# An antibody Fv against ribonuclease P protein component 1

A methionine sits on a strand of ribonuclease P protein component 1, offering a flexible, nonpolar side chain in a site rich in lysine, arginine and glutamate. The target comes from a Candidatus Woesearchaeota archaeon, and the binder is an antibody Fv. Nothing here has been made or assayed, so every structure and every effect on binding is a prediction.

Target sequence: MITDELIGTRVRVLNKSLEGKVVDETKFTFTIKTKEGTKKVLKAGNMFEFDIGGRKLAAKGEELVARPEERIKLTGNR

Starting Fv: VH: EVKLLESGPGLVAPSESLSITCTISGFSLTDYDVSWIRQPPGKGLEWLGVIRSNGNTEFNSLFKSRLSITRDNSKSQVFLEMDSLQTDDTAMYYCAKDNRAIAMEYWGQGTSVTVSS VL: EIVMTQSPKFMSTSIGDRVNITCKATQNINDYVTWYQQKPGQSPQALIFLVTYRYTGVPARFTGSGSGTDFTLTINNVKSEDLADYFCLQFRQTPYTFGSGTKLEIK

Structure prediction before any mutation:
């Protein structure tokens, strides 16, 4: 599971050929600013790839279903 | 819109080298990988290798000694080179937009390569 | 290298039928399976990735199932345009490997 802060990161929704910048996150959604406007995308059913620290990190949207503060708390968990 | 187009020599003499160019549009080579696959006539698919978005390459061990994959990001081109061709290298050669998470979604139309005297 | 054993090699079916095509991996590949369709004279077209996710534009009558080593592509309500070869792919690790294919004929 990705435990990084995702707001402000570049994101690609791989299965929809959609990309932009994450501007908001809820338990079930990302809000993404694209060239064509702002779009809210469900986490479940989609495959996401984020640019974090010069690396590309991919995850199934189902694995990201958590409130952002809950997801980030897992950073120390090994 | 995503497009990939392979361009190759068509006919190659045995023991000679093959060069194929994959020209892409609709995505950046720094965002996605590009894989090469071939299909001998009437047969299944063989994965040859990949150039990753970071520029690293991985090859199928069956072909590793004969293959080179390079790219020119500014021209949106990926290059496959294969040495010492034999008649059983006759196949349709494809490039494909690839990603570790969703595999090879978009494929080119392929280019036919025949190895014959 | 991971071998994908695909069956059947050949299947003849009627319009409206349900078809199942299976792939078995020689080791656990988790969910890293993709299914492809190749119509005569065409390059492969991607259908389903990660067992159950349809690529954009793929009709809902194509579904996938399985986990670990055993995977199934199901075509519900077969249509005449489904005449094609079908291949699975494992992409858990390189070298990526394809199943040997299933030729689906209608009638």
């Amino acid at each position: 599971m990705i435990t990084d802060e995702l707001i402000g990161t570049r994101v690609r929704v791989l299965n929809k050929s959609l990309e932009g910048k994450v501007v908001d996150e809820t338990k079930f959604t990302f809000t993404i600013k694209t060239k064509e406007g702002t779009k809210k995308v469900l986490k479940a059913g989609n495959m996401f790839e984020f640019d974090i620290g010069g690396r590309k990190l991919a995850a199934k949207g189902e694995e990201l279903v958590a409130r952002p503060e809950e997801r980030i708390k897992l950073t120390g968990n090994r | 819109e995503v497009k990939l187009l392979e361009s190759g020599p068509g006919l190659v003499a045995p023991s000679e080298s093959l060069s194929i160019t994959c020209t892409i549009s609709g995505f950046s080579l720094t965002d996605y990988d590009v894989s090469w696959i071939r299909q001998p006539p009437g047969k299944g698919l063989e994965w040859l290798g990949v150039i990753r978005s970071n520029g690293n390459t991985e090859f199928n061990s069956l072909f590793k000694s004969r293959l080179s994959i390079t790219r020119d990001n500014s021209k949106s081109q990926v290059f496959l080179e294969m040495d010492s061709l034999q008649t059983d290298d006759t196949a349709m050669y494809y490039c494909a937009k690839d990603n570790r998470a969703i595999a090879m979604e978009y494929w080119g139309q392929g280019t036919s390569v025949t190895v014959s005297s | 290298e991971i071998v994908m054993t695909q069956s059947p090699k050949f299947m003849s079916t009627s319009i409206g039928d349900r078809v199942n095509i299976t792939c078995k991996a020689t080791q656990n590949i988790n969910d890293y399976v993709t299914w492809y369709q190749q119509k005569p004279g065409q390059s492969p077209q991607a259908l389903i990735f990660l067992v159950t996710y349809r690529y954009t534009g793929v009709p809902a009558r194509f579904t996938g199932s399985g986990s670990g080593t055993d995977f199934t592509l199901t075509i519900n309500n077969v249509k005449s345009e489904d005449l094609a070869d079908y291949f699975c792919l494992q992409f858990r690790q390189t070298p990526y490997t394809f199943g040997s294919g299933t030729k689906l004929e209608i009638k």

Binder residues are marked HC (heavy chain) or LC (light chain), and unmarked residues are the target's. Numbering is sequential along each chain. Each variant is compared with the parent, the best design so far.

## The heavy chain loops and Leu14

What happens when HC Asn99Ser in CDR-H3 is combined with LC Phe91Asp in CDR-L3? Predicted binding is reduced, and the parent stays. HC Asn99 rests against Leu14 and hydrogen-bonds to Glu49, while LC Phe91 has no consistent target contact. The shorter serine may reach neither partner, but the variant cannot be placed reliably on the target, and either mutation could be responsible.

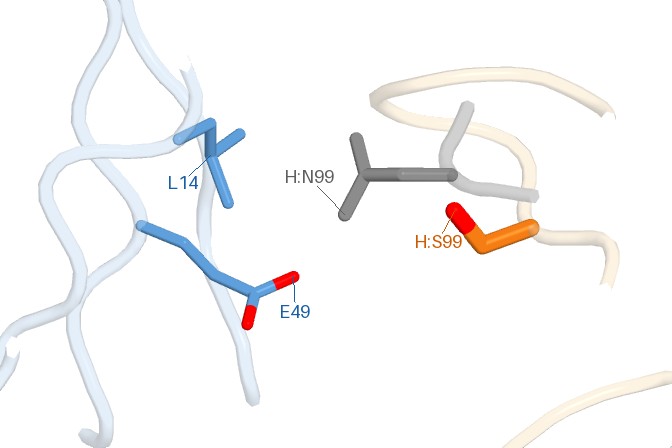
HC Asn99Ser near Leu14 and Glu49, with the old side chain gray, the new one orange and target residues blue. In every panel, a dashed line is a polar contact in that particular model; the text counts only contacts that most of the models share.

How about HC Asn99Ile and HC Arg100Ile in CDR-H3, with HC Glu58Asp in CDR-H2? Predicted binding is improved, and all three enter the parent. HC Ile99 keeps the Leu14 contact but gives up the hydrogen bond to Glu49. HC Ile100 meets Ala58, where the arginine had no steady partner, and HC position 58 remains unengaged.

The pose also shifts. HC Tyr32 now lies against Glu49 and hydrogen-bonds to it, while HC Asp31 loses its salt bridge with Arg10 and HC Thr30 its backbone hydrogen bond to Lys56. Nonpolar side chains plausibly suit Leu14 and Ala58, though no single mutation can be credited.

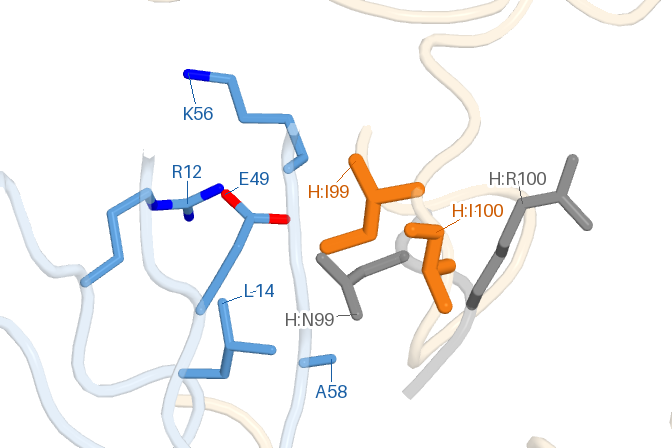
HC Asn99Ile and HC Arg100Ile with Arg12, Leu14, Glu49, Lys56 and Ala58.

What do HC Arg52Lys in CDR-H2 and LC Tyr55His in CDR-L2 do together? The pair is computed to be favorable and is carried forward. HC position 52 makes no lasting target contact in either form. LC Tyr55 grazes Arg12 and Leu14, the histidine only Leu14, and HC Asp31 slips away from Lys56. These contacts do not explain the gain.

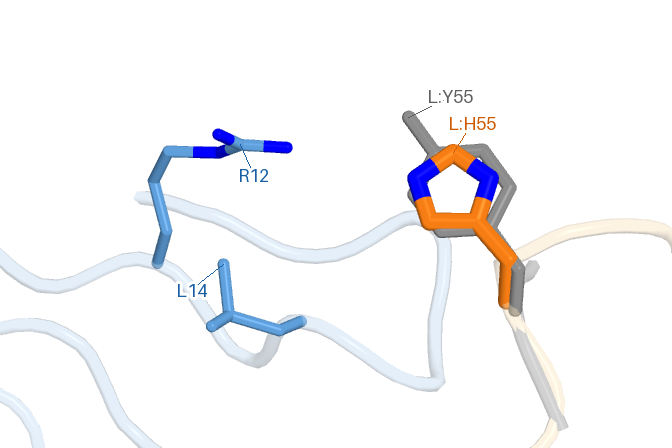
LC Tyr55His beside Arg12 and Leu14.

## The light chain around Met47

Where does LC Tyr53Leu in CDR-L2 lead, alongside HC Ile99Met and HC Ala101Ser in CDR-H3? Predicted binding is greatly reduced, so the parent stands. In the parent, LC Tyr53 lies across Asn46, Met47 and Lys60, HC Ile99 touches Leu14, and HC Ala101 touches Met47. Losing a broad ring and adding a hydroxyl near methionine could both cost nonpolar contact, but the variant has no dependable docking arrangement to confirm this.

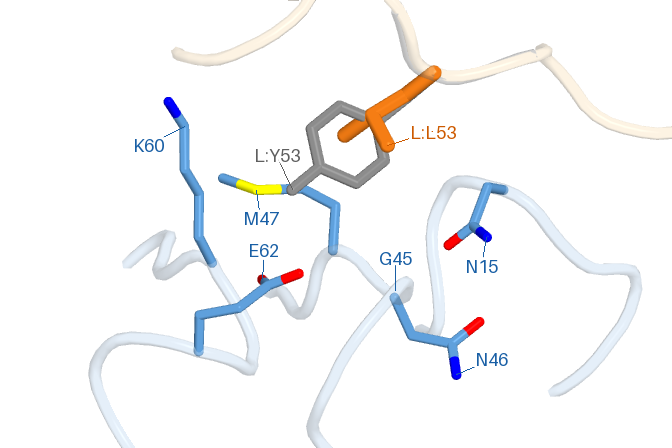
LC Tyr53Leu, laid onto the parent's pose, near Asn46, Met47 and Lys60.

And larger rings, with LC Tyr53Trp and LC Arg54Tyr in CDR-L2 plus HC Lys97Tyr in CDR-H3? This set is computed to be strongly unfavorable and is dropped. In the parent, HC Lys97 sits near the similarly charged Arg12, and LC Arg54 only brushes Asn15. Tryptophan may fit poorly in the place of LC Tyr53, but the variant's position is too uncertain to assign a cause.

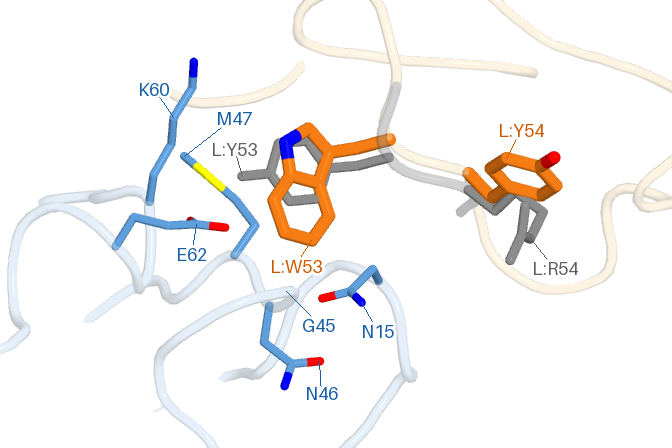
LC Tyr53Trp and LC Arg54Tyr near Asn15, Asn46, Met47 and Lys60.

Suppose HC Lys97Tyr comes instead with HC Glu105Gly, also in CDR-H3, and LC Tyr53Val? Predicted binding is sharply reduced, with no trustworthy model of the complex, and the parent remains. Glycine cannot supply the salt bridge from HC Glu105 to Arg12, and valine offers far less surface than tyrosine. Replacement of LC Tyr53 is common to these last three variants, which is suggestive, although it never comes alone.

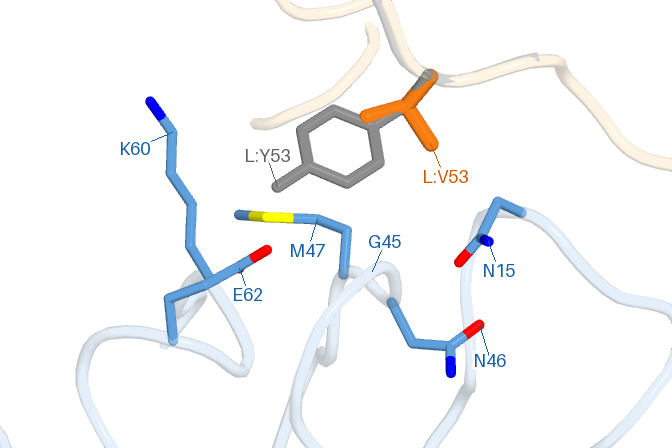
LC Tyr53Val, laid onto the parent's pose, near Asn46, Met47 and Lys60.

What does one added hydroxyl do, in the framework mutation LC Phe49Tyr? It is computed to be highly unfavorable, and phenylalanine stays. The parent's ring nestles against Leu14, Asn15 and Met47, whereas the variant finds no convincing placement. A likely reading is that this snug, largely nonpolar spot lacks either room or a hydrogen-bond partner for the hydroxyl.

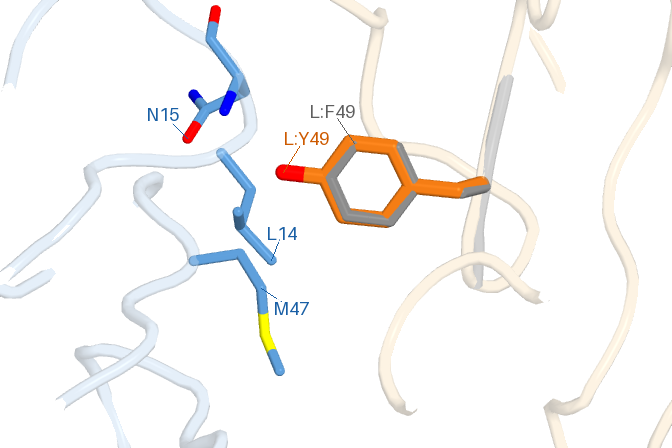
LC Phe49Tyr, laid onto the parent's pose, among Leu14, Asn15 and Met47.

What about the next residue along, with LC Leu50Arg in CDR-L2? Predicted binding is improved, and the arginine joins the parent. Like leucine, it lies against Met47, presumably using the hydrocarbon part of its side chain. It also brings a positive charge close to Lys60, and HC Ala101 loses its hold on Met47. Neither would ordinarily help, so the contacts leave the benefit unexplained.

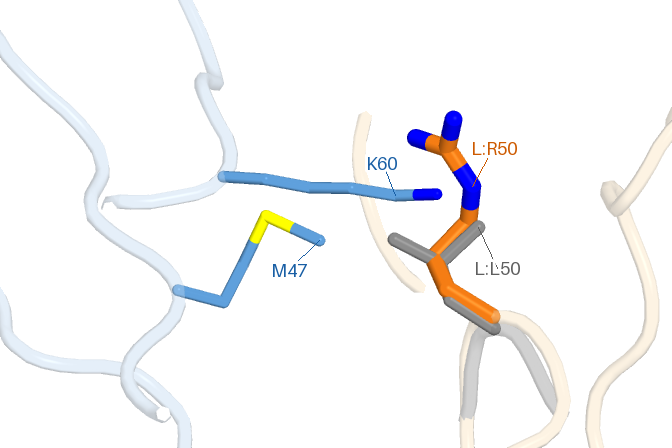
LC Leu50Arg beside Met47 and Lys60.

## CDR-H3 and the light chain along the Lys56–Lys60 strand

What follows from pairing HC Ile100Ser with the reversion LC Arg50Leu? Predicted binding is greatly reduced, and neither is kept. HC Ile100 leans on Lys56 in this parent, while serine only skims Ala58. LC Leu50 still meets Met47, and contacts return between HC Ala101 and Met47 and between HC Asp31 and Lys56. The reversion undoes a favorable mutation, but this pair alone cannot apportion the loss.

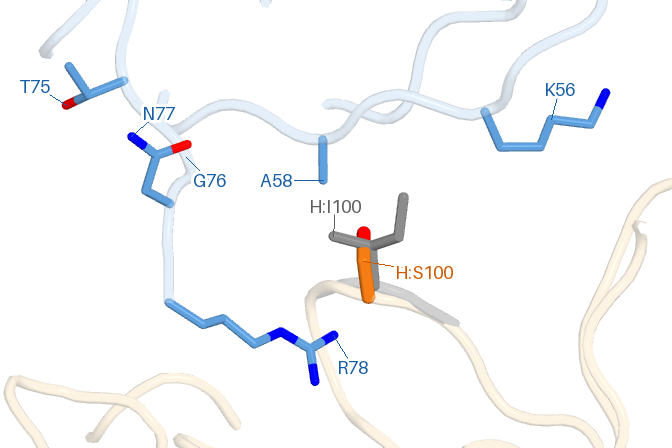
HC Ile100Ser near Lys56 and Ala58.

How does HC Ile100Leu fare with HC Asp33Asn in CDR-H1? Predicted binding is essentially unchanged, so the parent is retained. Leucine reaches Lys56 as isoleucine does, which suits their similar size and chemistry. HC position 33 has no stable target contact with or without its charge, and HC Ala101 regains Met47 to no evident advantage.

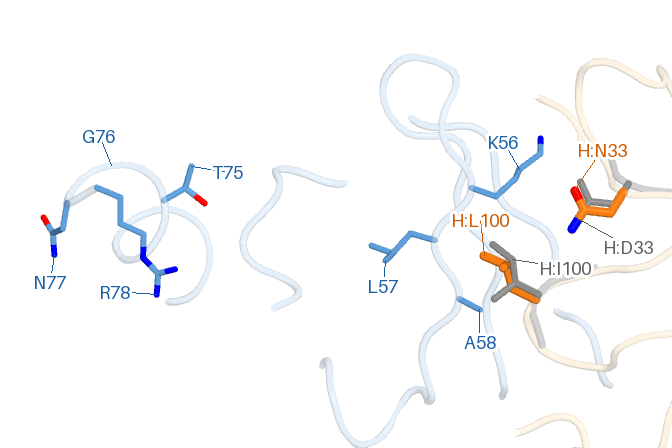
HC Ile100Leu and HC Asp33Asn, with Lys56, Leu57 and Ala58.

And serine at both places, HC Asp33Ser and HC Ile100Ser? The combination is computed to be about neutral, and the parent stays. HC Ser100 again trades Lys56 for a glancing touch on Ala58, HC Ser33 remains unengaged, and HC Asp31 and HC Ala101 regain Lys56 and Met47, respectively. Since serine is tolerated here, the earlier large loss probably owes more to removing LC Arg50.

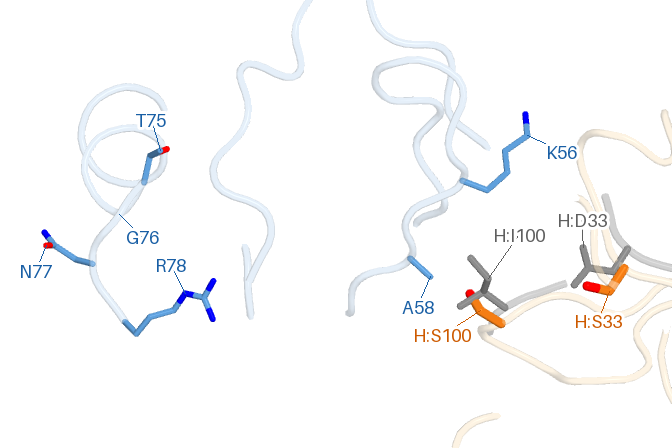
HC Ile100Ser and HC Asp33Ser, with Lys56 and Ala58.

What comes of LC Tyr32Asp in CDR-L1 with LC Arg50Leu and LC His55Phe in CDR-L2? Together they are computed to be very unfavorable and are discarded. In the parent, LC Tyr32 has no regular target partner, LC His55 just reaches Leu14, and LC Arg50 rests on Met47. The result fits a preference for that arginine, but the complex is too poorly defined to clear the other mutations.

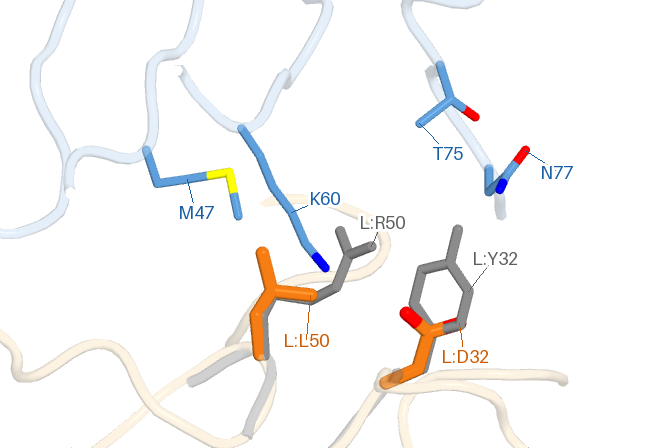
LC Arg50Leu and LC Tyr32Asp, laid onto the parent's pose, with Met47, Lys60, Thr75 and Asn77.

What if HC Ile100Val and HC Ala101Met accompany LC Tyr53Gly? Predicted binding is reduced, and the parent holds. HC Val100 exchanges Lys56 for Arg55 and Leu57 and forms a backbone-to-backbone hydrogen bond with Ala58. HC Met101 reaches Ala58, Gly76 and Asn77, where alanine made only faint contacts.

However, LC Gly53 scarcely meets Met47 and loses the tyrosine's contacts with Asn46 and Lys60, along with its hydrogen bond to Glu62. HC Ile99 leaves Leu14, and LC Phe49 leaves Leu14 and Asn15. The new contacts apparently cannot repay what is lost in the original patch.

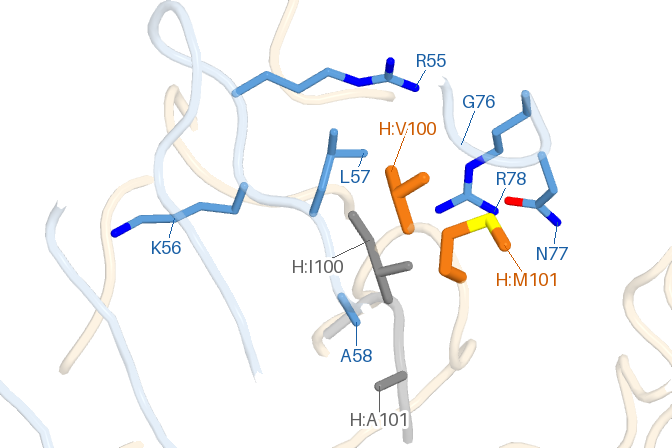
HC Ile100Val and HC Ala101Met near Arg55, Leu57, Ala58, Gly76 and Asn77.

## The heavy chain beside Arg12 and Glu49

What does exchanging one positive side chain for another do, in HC Lys97Arg? The mutation is computed to be unfavorable, and lysine is kept. Both sit near the like charge of Arg12. With arginine, LC Thr56 gains a hydrogen bond to the Lys16 backbone, but HC Tyr32 no longer presses against Glu49. The bulkier group may disturb that neighboring fit.

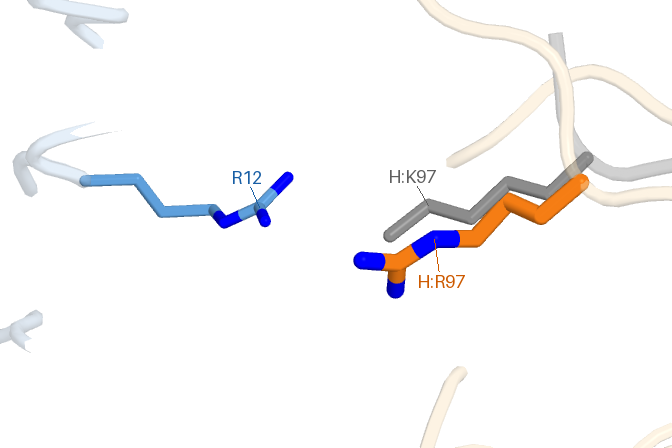
HC Lys97Arg near Arg12.

How does the site respond to HC Tyr32Lys in CDR-H1? Predicted binding is reduced, so tyrosine remains. Its ring lies against Glu49 and Lys56, and it hydrogen-bonds to Glu49. Lysine might seem a natural partner for glutamate, yet it loses these contacts and ends up near the positive Lys56. A new salt bridge from HC Asp31 to Lys56 seems insufficient, particularly as that aspartate also approaches Asp51.

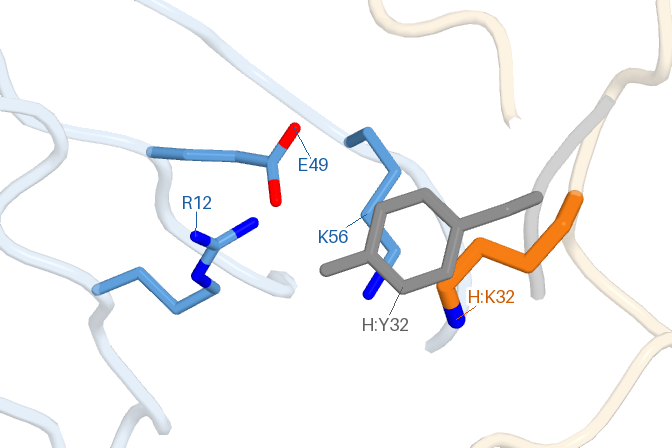
HC Tyr32Lys with Arg12, Glu49 and Lys56.

And a lysine in CDR-H3, through HC Ile99Lys? This is computed to be unfavorable and is not adopted. Lysine still touches Leu14, and HC Tyr32 gains a hydrogen bond to Arg12, but that tyrosine's ring lifts from Glu49 and the salt bridge from HC Glu105 to Arg12 disappears. The added charge may unsettle this network even though the local contact survives.

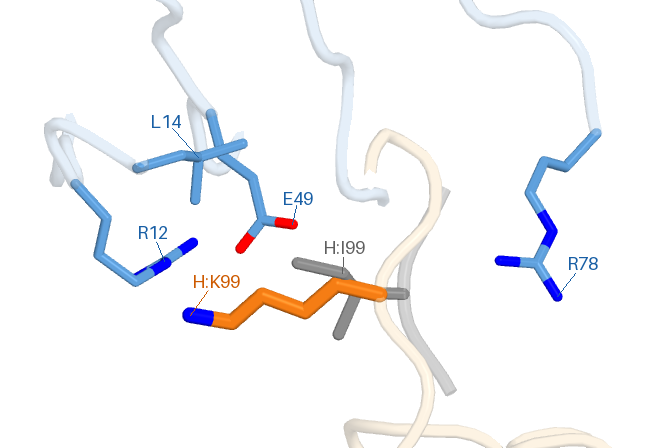
HC Ile99Lys with Arg12, Leu14, Glu49 and Arg78.

## The whole interface

The best design carries HC Arg52Lys, HC Glu58Asp, HC Asn99Ile, HC Arg100Ile, LC Leu50Arg and LC Tyr55His. Its predicted binding is much improved over the start, with moderate confidence in the modelled interface.

Final Fv: VH: EVKLLESGPGLVAPSESLSITCTISGFSLTDYDVSWIRQPPGKGLEWLGVIKSNGNTDFNSLFKSRLSITRDNSKSQVFLEMDSLQTDDTAMYYCAKDIIAIAMEYWGQGTSVTVSS VL: EIVMTQSPKFMSTSIGDRVNITCKATQNINDYVTWYQQKPGQSPQALIFRVTYRHTGVPARFTGSGSGTDFTLTINNVKSEDLADYFCLQFRQTPYTFGSGTKLEIK

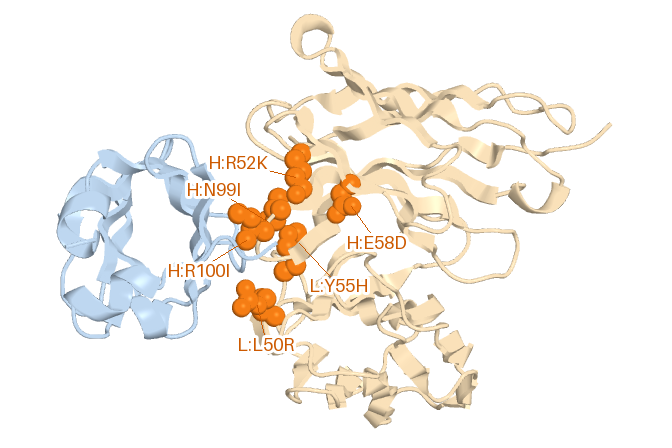
The final complex, with the target pale blue, the binder pale orange and side chains that differ from the start as orange spheres.

What does this target want from a binder? The predictions favor covering Leu14 and Met47 with nonpolar surface, using phenylalanine at LC 49 and isoleucine at HC 99. Arginine beats leucine at LC 50 despite nearby Lys60, while HC 100 tolerates leucine or serine, at least when HC 33 changes too.

Tyrosines that combine ring contact with hydrogen bonding appear to suit the charged rim, with HC Tyr32 at Glu49 and LC Tyr53 at Glu62, though the latter is never changed alone. The favored design also pairs HC Glu105 with Arg12 and LC Asp31 with Lys60, while LC Thr56 hydrogen-bonds to Ser17.

The predictions argue against a hydroxyl on LC Phe49, lysine at HC 32 or HC 99, arginine at HC 97, and new contacts gained at the expense of the patch around Leu14 and Met47.